# Designing a minibinder for a Hymenobacter glycosyltransferase

A tryptophan on a helix near the target's C-terminus is the landmark of this site, with hydrophobic side chains and an arginine around it. The target is a glycosyltransferase family 1 protein from Hymenobacter sp., and the binder is a 71-residue minibinder. All structures and outcomes here are computed, and none has been checked by experiment.

Target sequence: MLHFGYYGRLIPEKGIEVLRQLSEDPTVAGIEFHIWGEGEAYQADFFARHPQLRYHGPFAGRSELQAVLSGLDAYLLLSTHPEGLPIALLEVMSTGLPWLATDRGGVADIACDPLATRVIPMTSTYPEIKAAVLALAADIRAGRVSRTAQKALYATTFSSQVLVQRWRETLGLPPATR

Starting binder: SEEEEALKEARKILKEAKKEKSYFKRLAYYEKILKILVKKGMYEKADEFLDIVENSMLDEDFFDKLEELLQ

Predicted complex (target, then binder):
Amino acid sequence: MLHFGYYGRLIPEKGIEVLRQLSEDPTVAGIEFHIWGEGEAYQADFFARHPQLRYHGPFAGRSELQAVLSGLDAYLLLSTHPEGLPIALLEVMSTGLPWLATDRGGVADIACDPLATRVIPMTSTYPEIKAAVLALAADIRAGRVSRTAQKALYATTFSSQVLVQRWRETLGLPPATR
Amino acid sequence: SEEEEALKEARKILKEAKKEKSYFKRLAYYEKILKILVKKGMYEKADEFLDIVENSMLDEDFFDKLEELLQ
Repeated sequence: MLHFGYYGRLIPEKGIEVLRQLSEDPTVAGIEFHIWGEGEAYQADFFARHPQLRYHGPFAGRSELQAVLSGLDAYLLLSTHPEGLPIALLEVMSTGLPWLATDRGGVADIACDPLATRVIPMTSTYPEIKAAVLALAADIRAGRVSRTAQKALYATTFSSQVLVQRWRETLGLPPATR
Repeated sequence: SEEEEALKEARKILKEAKKEKSYFKRLAYYEKILKILVKKGMYEKADEFLDIVENSMLDEDFFDKLEELLQ
């Protein structure tokens, strides 16, 4: 059994309806779908009507990040509208967890490992999203997706520590003592 | 003063960074701010800017911290 999840604001633009549809699709075998967060459009009555989409309550932010992500095999960000920089994808990548995301602007720039960081068009139809989810699941089951490689790519490419160290060197500033 | 003009320019650039959807283009804006601060000899602000980036870049209050620094 694989566990795919989303944490963040629960608004329609984040593709919550697509997650619901996937969770209730009988042809999506061997995957449980999990969700954390809150939003006025998706409250207790919604989740009571859709128990296959496993609701875990509010997400308190970075302090809970490890607990949320340790139980997942992949993170899903299926936004249907353009948004700002996808901070959650960077957070997820930092732990080595693979992700699948729609290209809502700026996502392709941070997708480095084609097996662990997957991008599909924001205009993707439900069958296309489902196919991408199933393809990711198949590759995870086959052992083709490396969390170690994902975590290493983040550490060398996107981590604020590496970035800041490089800037201190190029600007002639002393290293941080921490 | 020269420092006030530098901070005004830095705040303008920070506004553009906040709107930018591309990770690498955002970084280019931060680097531009850092270069302004260093060129004007504002090394304590540059150091604190780097500490905020290193420790808070993914936090919800990241831009609030940078805005306060650049006042």

Each step makes one replacement in the baseline, the best binder up to that point.

## Step 1: L50I

Would you expect L50I to destabilise the complex?

Result: Yes, it is predicted to be much less stable, and the baseline stays. In helix 3, binder L50 rests against target V164, W167 and R168. With isoleucine, no reliable binding arrangement emerges. Branching next to the backbone may suit this space, or the helix itself, poorly.

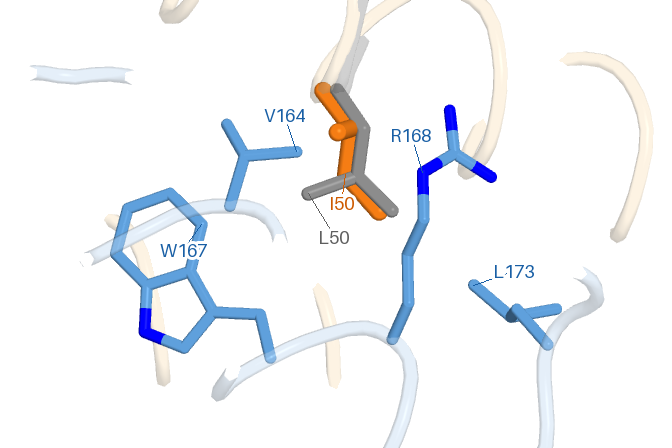
L50I near target V164, W167 and R168, with the old side chain gray, the new one orange and target residues blue. Throughout, dashed lines are the polar contacts of just the one model drawn; the discussion ignores those that don't recur across predictions.

## Step 2: L58D

Is predicted binding lower or higher after L58D?

Result: Lower, so the replacement is dropped. Binder loop residue L58 nestles against target I87, L90 and E91, whereas aspartate only grazes R62, I87 and E91. Binder D59 also loses its salt bridge to target R62, and binder Y23 its hydrogen bond to the target's F158 backbone. A negative charge probably sits badly beside hydrophobic residues and a glutamate.

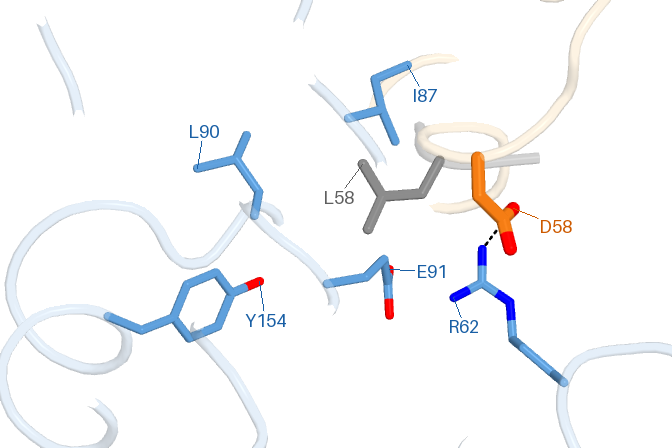
L58D with target R62, I87, L90 and E91.

## Step 3: D47S

What's the verdict on D47S?

Result: Unfavourable, with weaker predicted binding, and the baseline holds. Binder D47, in helix 3, forms a salt bridge with target R168, which the short, neutral serine hardly reaches. A new contact between binder Y43 and target L173 apparently cannot make up for the lost charge pair.

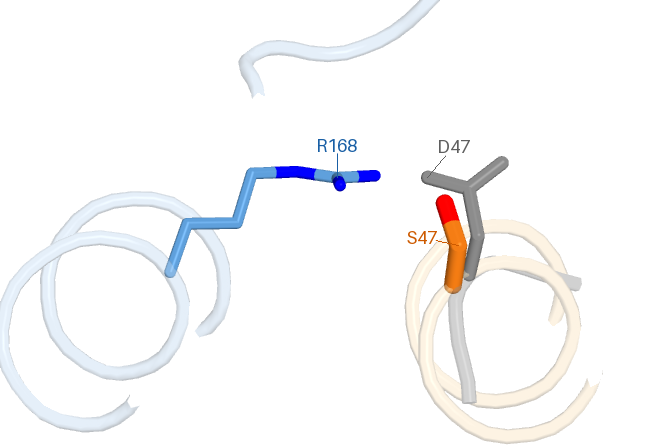
D47S beside target R168.

## Step 4: S22P

Would S22P count as an affinity-maturing change?

Result: No, it sharply erodes predicted affinity and is discarded. Binder S22, in the loop just before helix 2, hydrogen-bonds to target D109. The proline variant has no dependable placement on the target. Proline cannot donate a hydrogen bond and restricts the backbone, and either could matter.

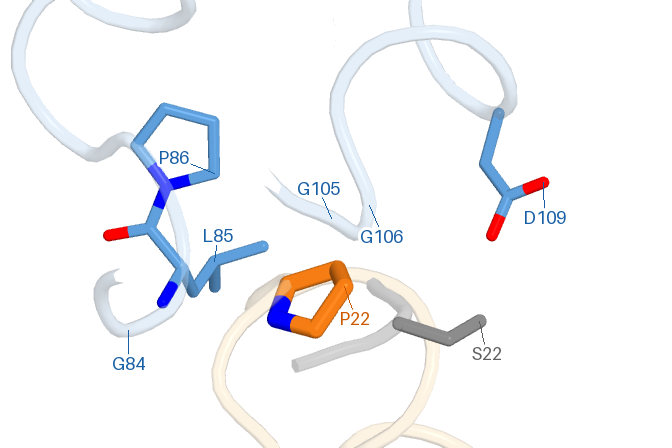
S22P laid onto the earlier design's pose, near target G84, L85 and D109.

## Step 5: E54N

Is E54N likely to destabilise the complex?

Result: Yes, predicted stability falls, so glutamate stays. Binder E54, in helix 3, hydrogen-bonds through its backbone to target S160 and Q161 and lies against Q161 and V164. Asparagine keeps the S160 bond and still touches Q161, now bonding to that residue's backbone, but loses V164. Its shorter reach or missing charge may be responsible.

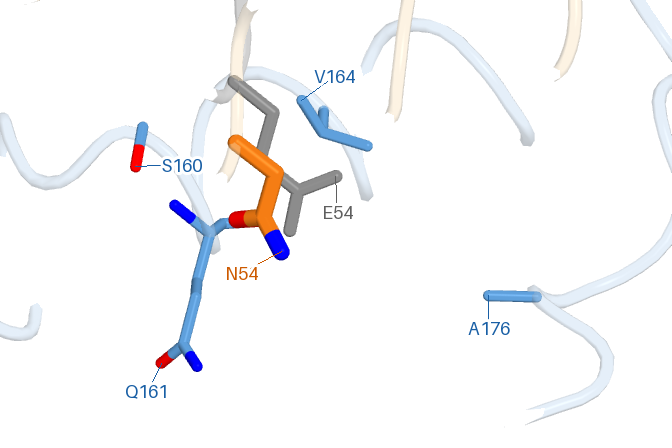
E54N with target S160, Q161 and V164.

## Step 6: Y23F

Does modelled binding go down or up after Y23F?

Result: Up, and Y23F enters the baseline. Binder Y23, in helix 2, sits among target L85, L90, I110 and F158 and hydrogen-bonds to the F158 backbone. Phenylalanine gives up that bond but keeps the same neighbours. This hydrophobic pocket seems to prefer a plain ring, perhaps because burying a hydroxyl costs more than its bond repays.

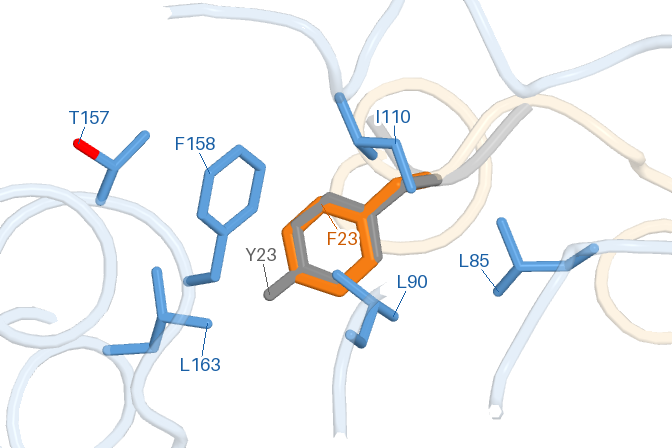
Y23F among target L85, L90, I110 and F158.

## Step 7: K21S

What's the verdict on K21S?

Result: Favourable, with improved predicted binding, so K21S joins Y23F. In the current baseline, binder loop residue K21 touches target G105, while serine touches G84 instead. A small side chain may fit these glycine-containing target loops more easily, though the contact swap alone does not explain the gain.

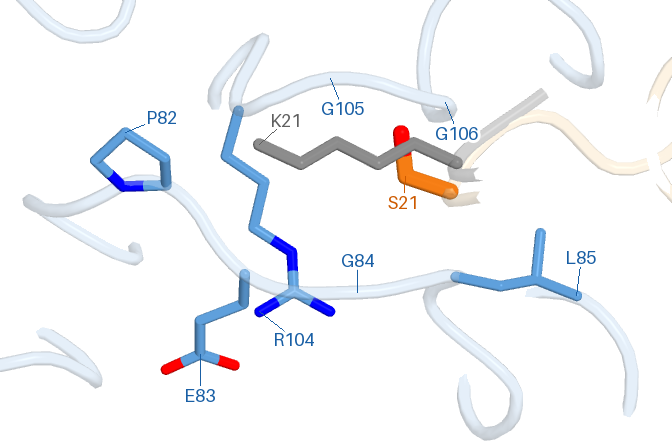
K21S near target E83, G84 and G105.

## Step 8: L50Y

Would L50Y be expected to mature affinity?

Result: No, predicted affinity drops steeply, and leucine stays. Binder L50 fits against target V164, W167 and R168, but the tyrosine variant yields no trustworthy model of the complex. A large, rigid ring may be too much for the space between the binder and target helices.

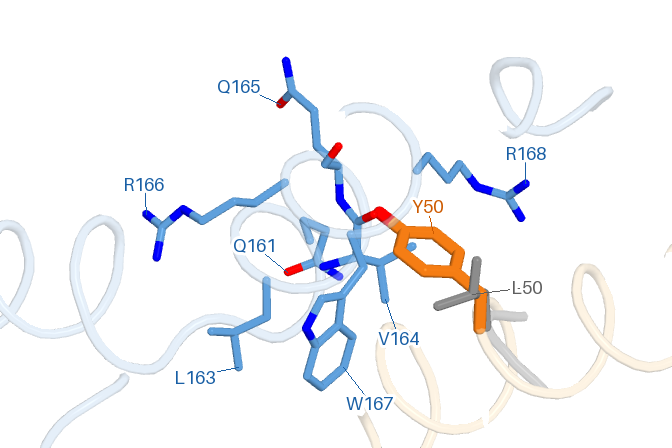
L50Y laid onto the earlier design's pose, near target V164, W167 and R168.

## Step 9: L27A

Would you expect L27A to destabilise the complex?

Result: No, the complex is likely stabilised, and L27A is carried forward. Binder L27, in helix 2, touches target L163 and W167, while alanine keeps only L163. Elsewhere, binder V53 gains contact with W167 and K35 with target L171, while binder L50 loses W167 and D51 loses its salt bridge to target R168. Removing bulk may let the binder's helices settle more comfortably around the tryptophan.

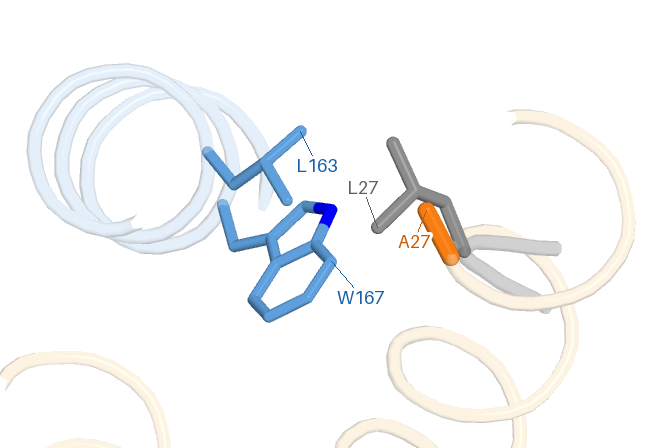
L27A beside target L163 and W167.

## Step 10: D47E

Is predicted binding lower or higher after D47E?

Result: Neither; it is essentially the same, so aspartate stays. Both acids at binder position 47 form the salt bridge with target R168. Taken with D47S, this suggests that the negative charge matters more than the exact side-chain length.

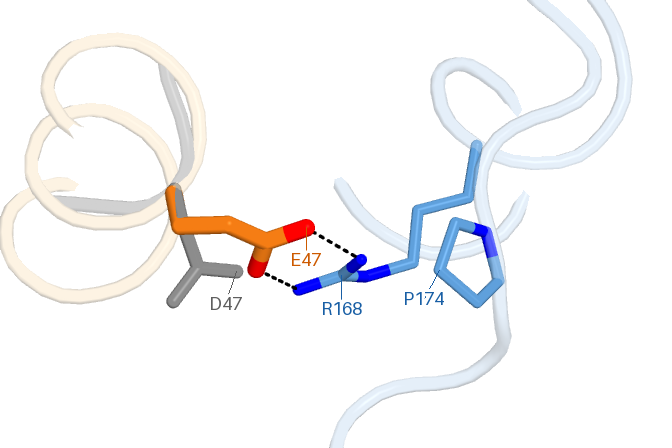
D47E with target R168 and P174.

## Step 11: E20D

What's the verdict on E20D?

Result: Neutral, with predicted binding about level, and the baseline is retained. Either acid at this binder loop position only brushes target L85. Binder F23 loses its own L85 contact without evident cost. Position 20 appears too peripheral for a slight shortening to matter.

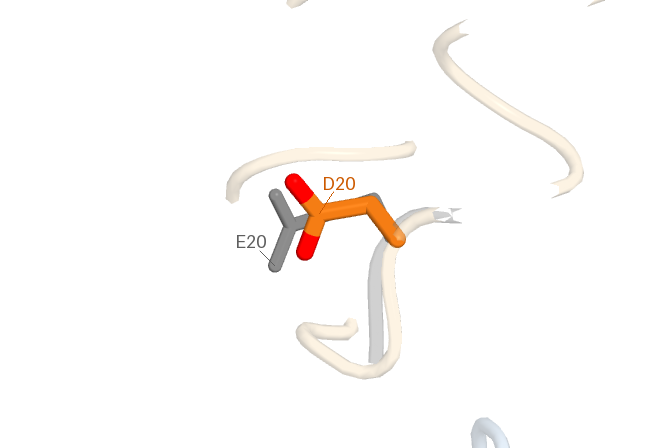
E20D, with no target residue close enough to be drawn.

## Step 12: S22W

Would S22W count as an affinity-maturing change?

Result: No, computed affinity is far lower, and serine stays. Tryptophan trades binder S22's hydrogen bond to target D109 for contact with G84 and L85. Binder L50 regains target W167, but binder F24, A27 and V53 lose target T157, L163 and W167, respectively, suggesting a shifted fit. Proline also lacks serine's hydroxyl, so a small hydrogen-bond donor seems important here.

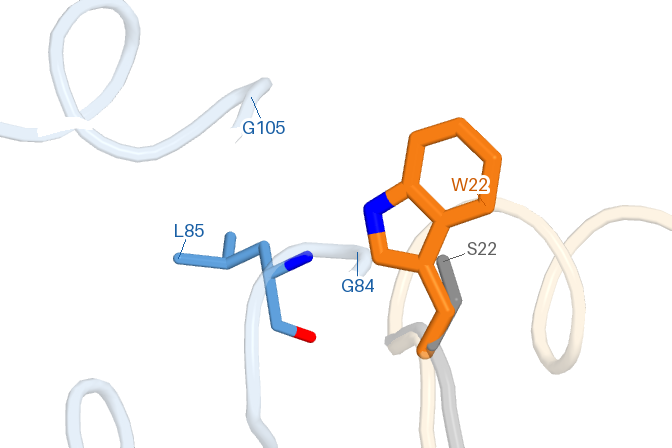
S22W near target G84, L85 and G105, with the old binder laid onto the new pose.

## Step 13: L50M

Is L50M likely to destabilise the complex?

Result: No, stability likely stays the same, and the baseline is unchanged. Binder L50 now touches target V164 and R168. Methionine keeps both and reaches W167, while binder E54 loses V164. A flexible, unbranched chain can presumably adapt to this space much as leucine does.

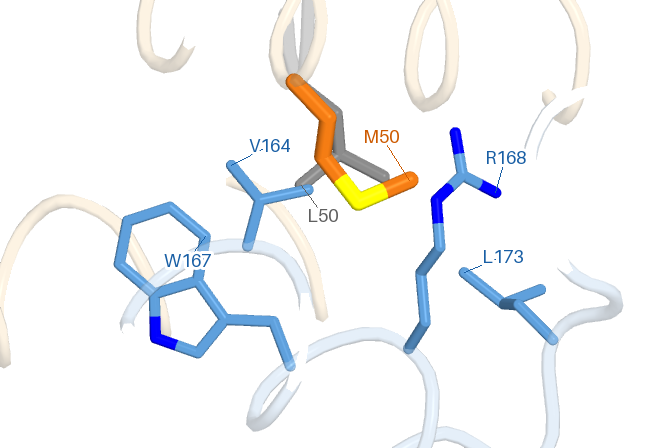
L50M with target V164, W167 and R168.

## Step 14: L50Y

Is predicted binding lower or higher after L50Y, now that the baseline includes L27A?

Result: Much lower, so the replacement is again set aside. This time the variant has a modelled pose. Tyrosine keeps leucine's contacts with target V164 and R168, adds W167 and L173, and hydrogen-bonds to the W167 backbone. These contacts do not explain the loss, although strain from accommodating the ring is one possibility.

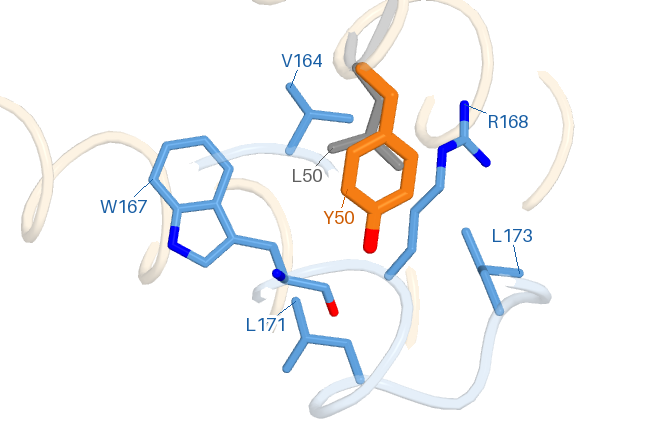
L50Y among target V164, W167, R168 and L173.

## Step 15: D59N

What's the verdict on D59N?

Result: Neutral, with no clear change in predicted binding, so aspartate stays. The salt bridge from binder loop residue D59 to target R62 becomes a hydrogen bond with asparagine. A polar partner seems sufficient for this arginine.

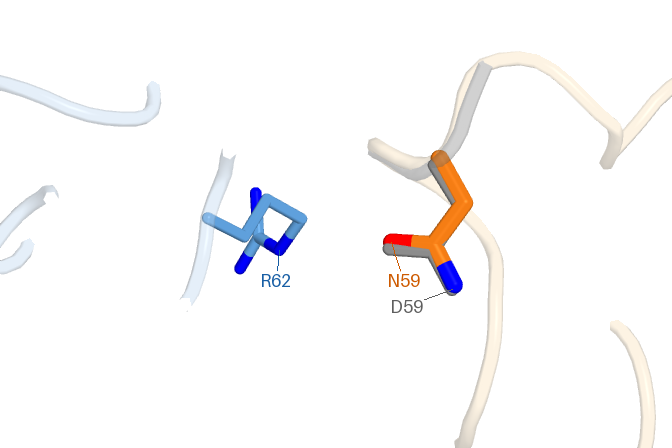
D59N beside target R62.

## The final design

The best design is K21S+Y23F+L27A. Its interface is modelled with confidence, and it is predicted to bind far better than the starting binder.

Final binder: SEEEEALKEARKILKEAKKESSFFKRAAYYEKILKILVKKGMYEKADEFLDIVENSMLDEDFFDKLEELLQ

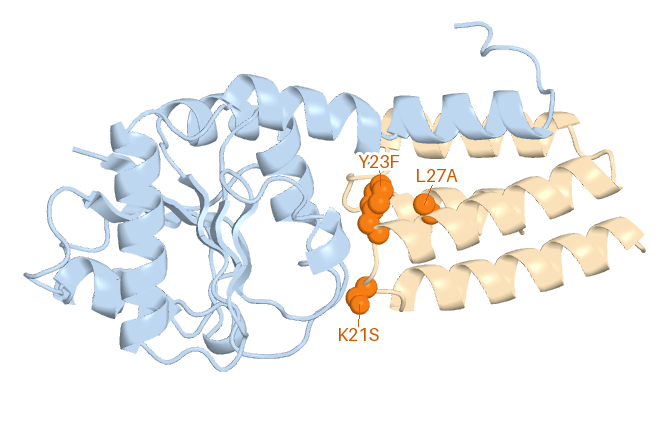
The whole final complex, with the target pale blue, the binder pale orange and side chains that differ from the start as orange spheres.

## What this target wants

The predictions favour hydrophobic side chains sized to their spaces. Binder F23 fills the pocket of target L85, L90, I110 and F158, where it is preferred to tyrosine, and binder L58 covers target I87 and L90. Binder Y30, E31, L34 and V53 surround target W167, though none was varied. Nearby, binder position 27 favours alanine over leucine, and position 50 accepts leucine or methionine.

Among the binder's polar positions, the predictions favour serine at 21, serine at 22 to bond with target D109, either acid at 47 for target R168, and glutamate at 54 beside target S160, Q161 and V164. Position 59 can meet target R62 with aspartate or asparagine.

They argue most strongly against proline or tryptophan at 22 and isoleucine or tyrosine at 50, and also against serine at 47, asparagine at 54 and aspartate at 58. Extra contacts alone are a poor guide, since every predicted gain here comes from a smaller side chain.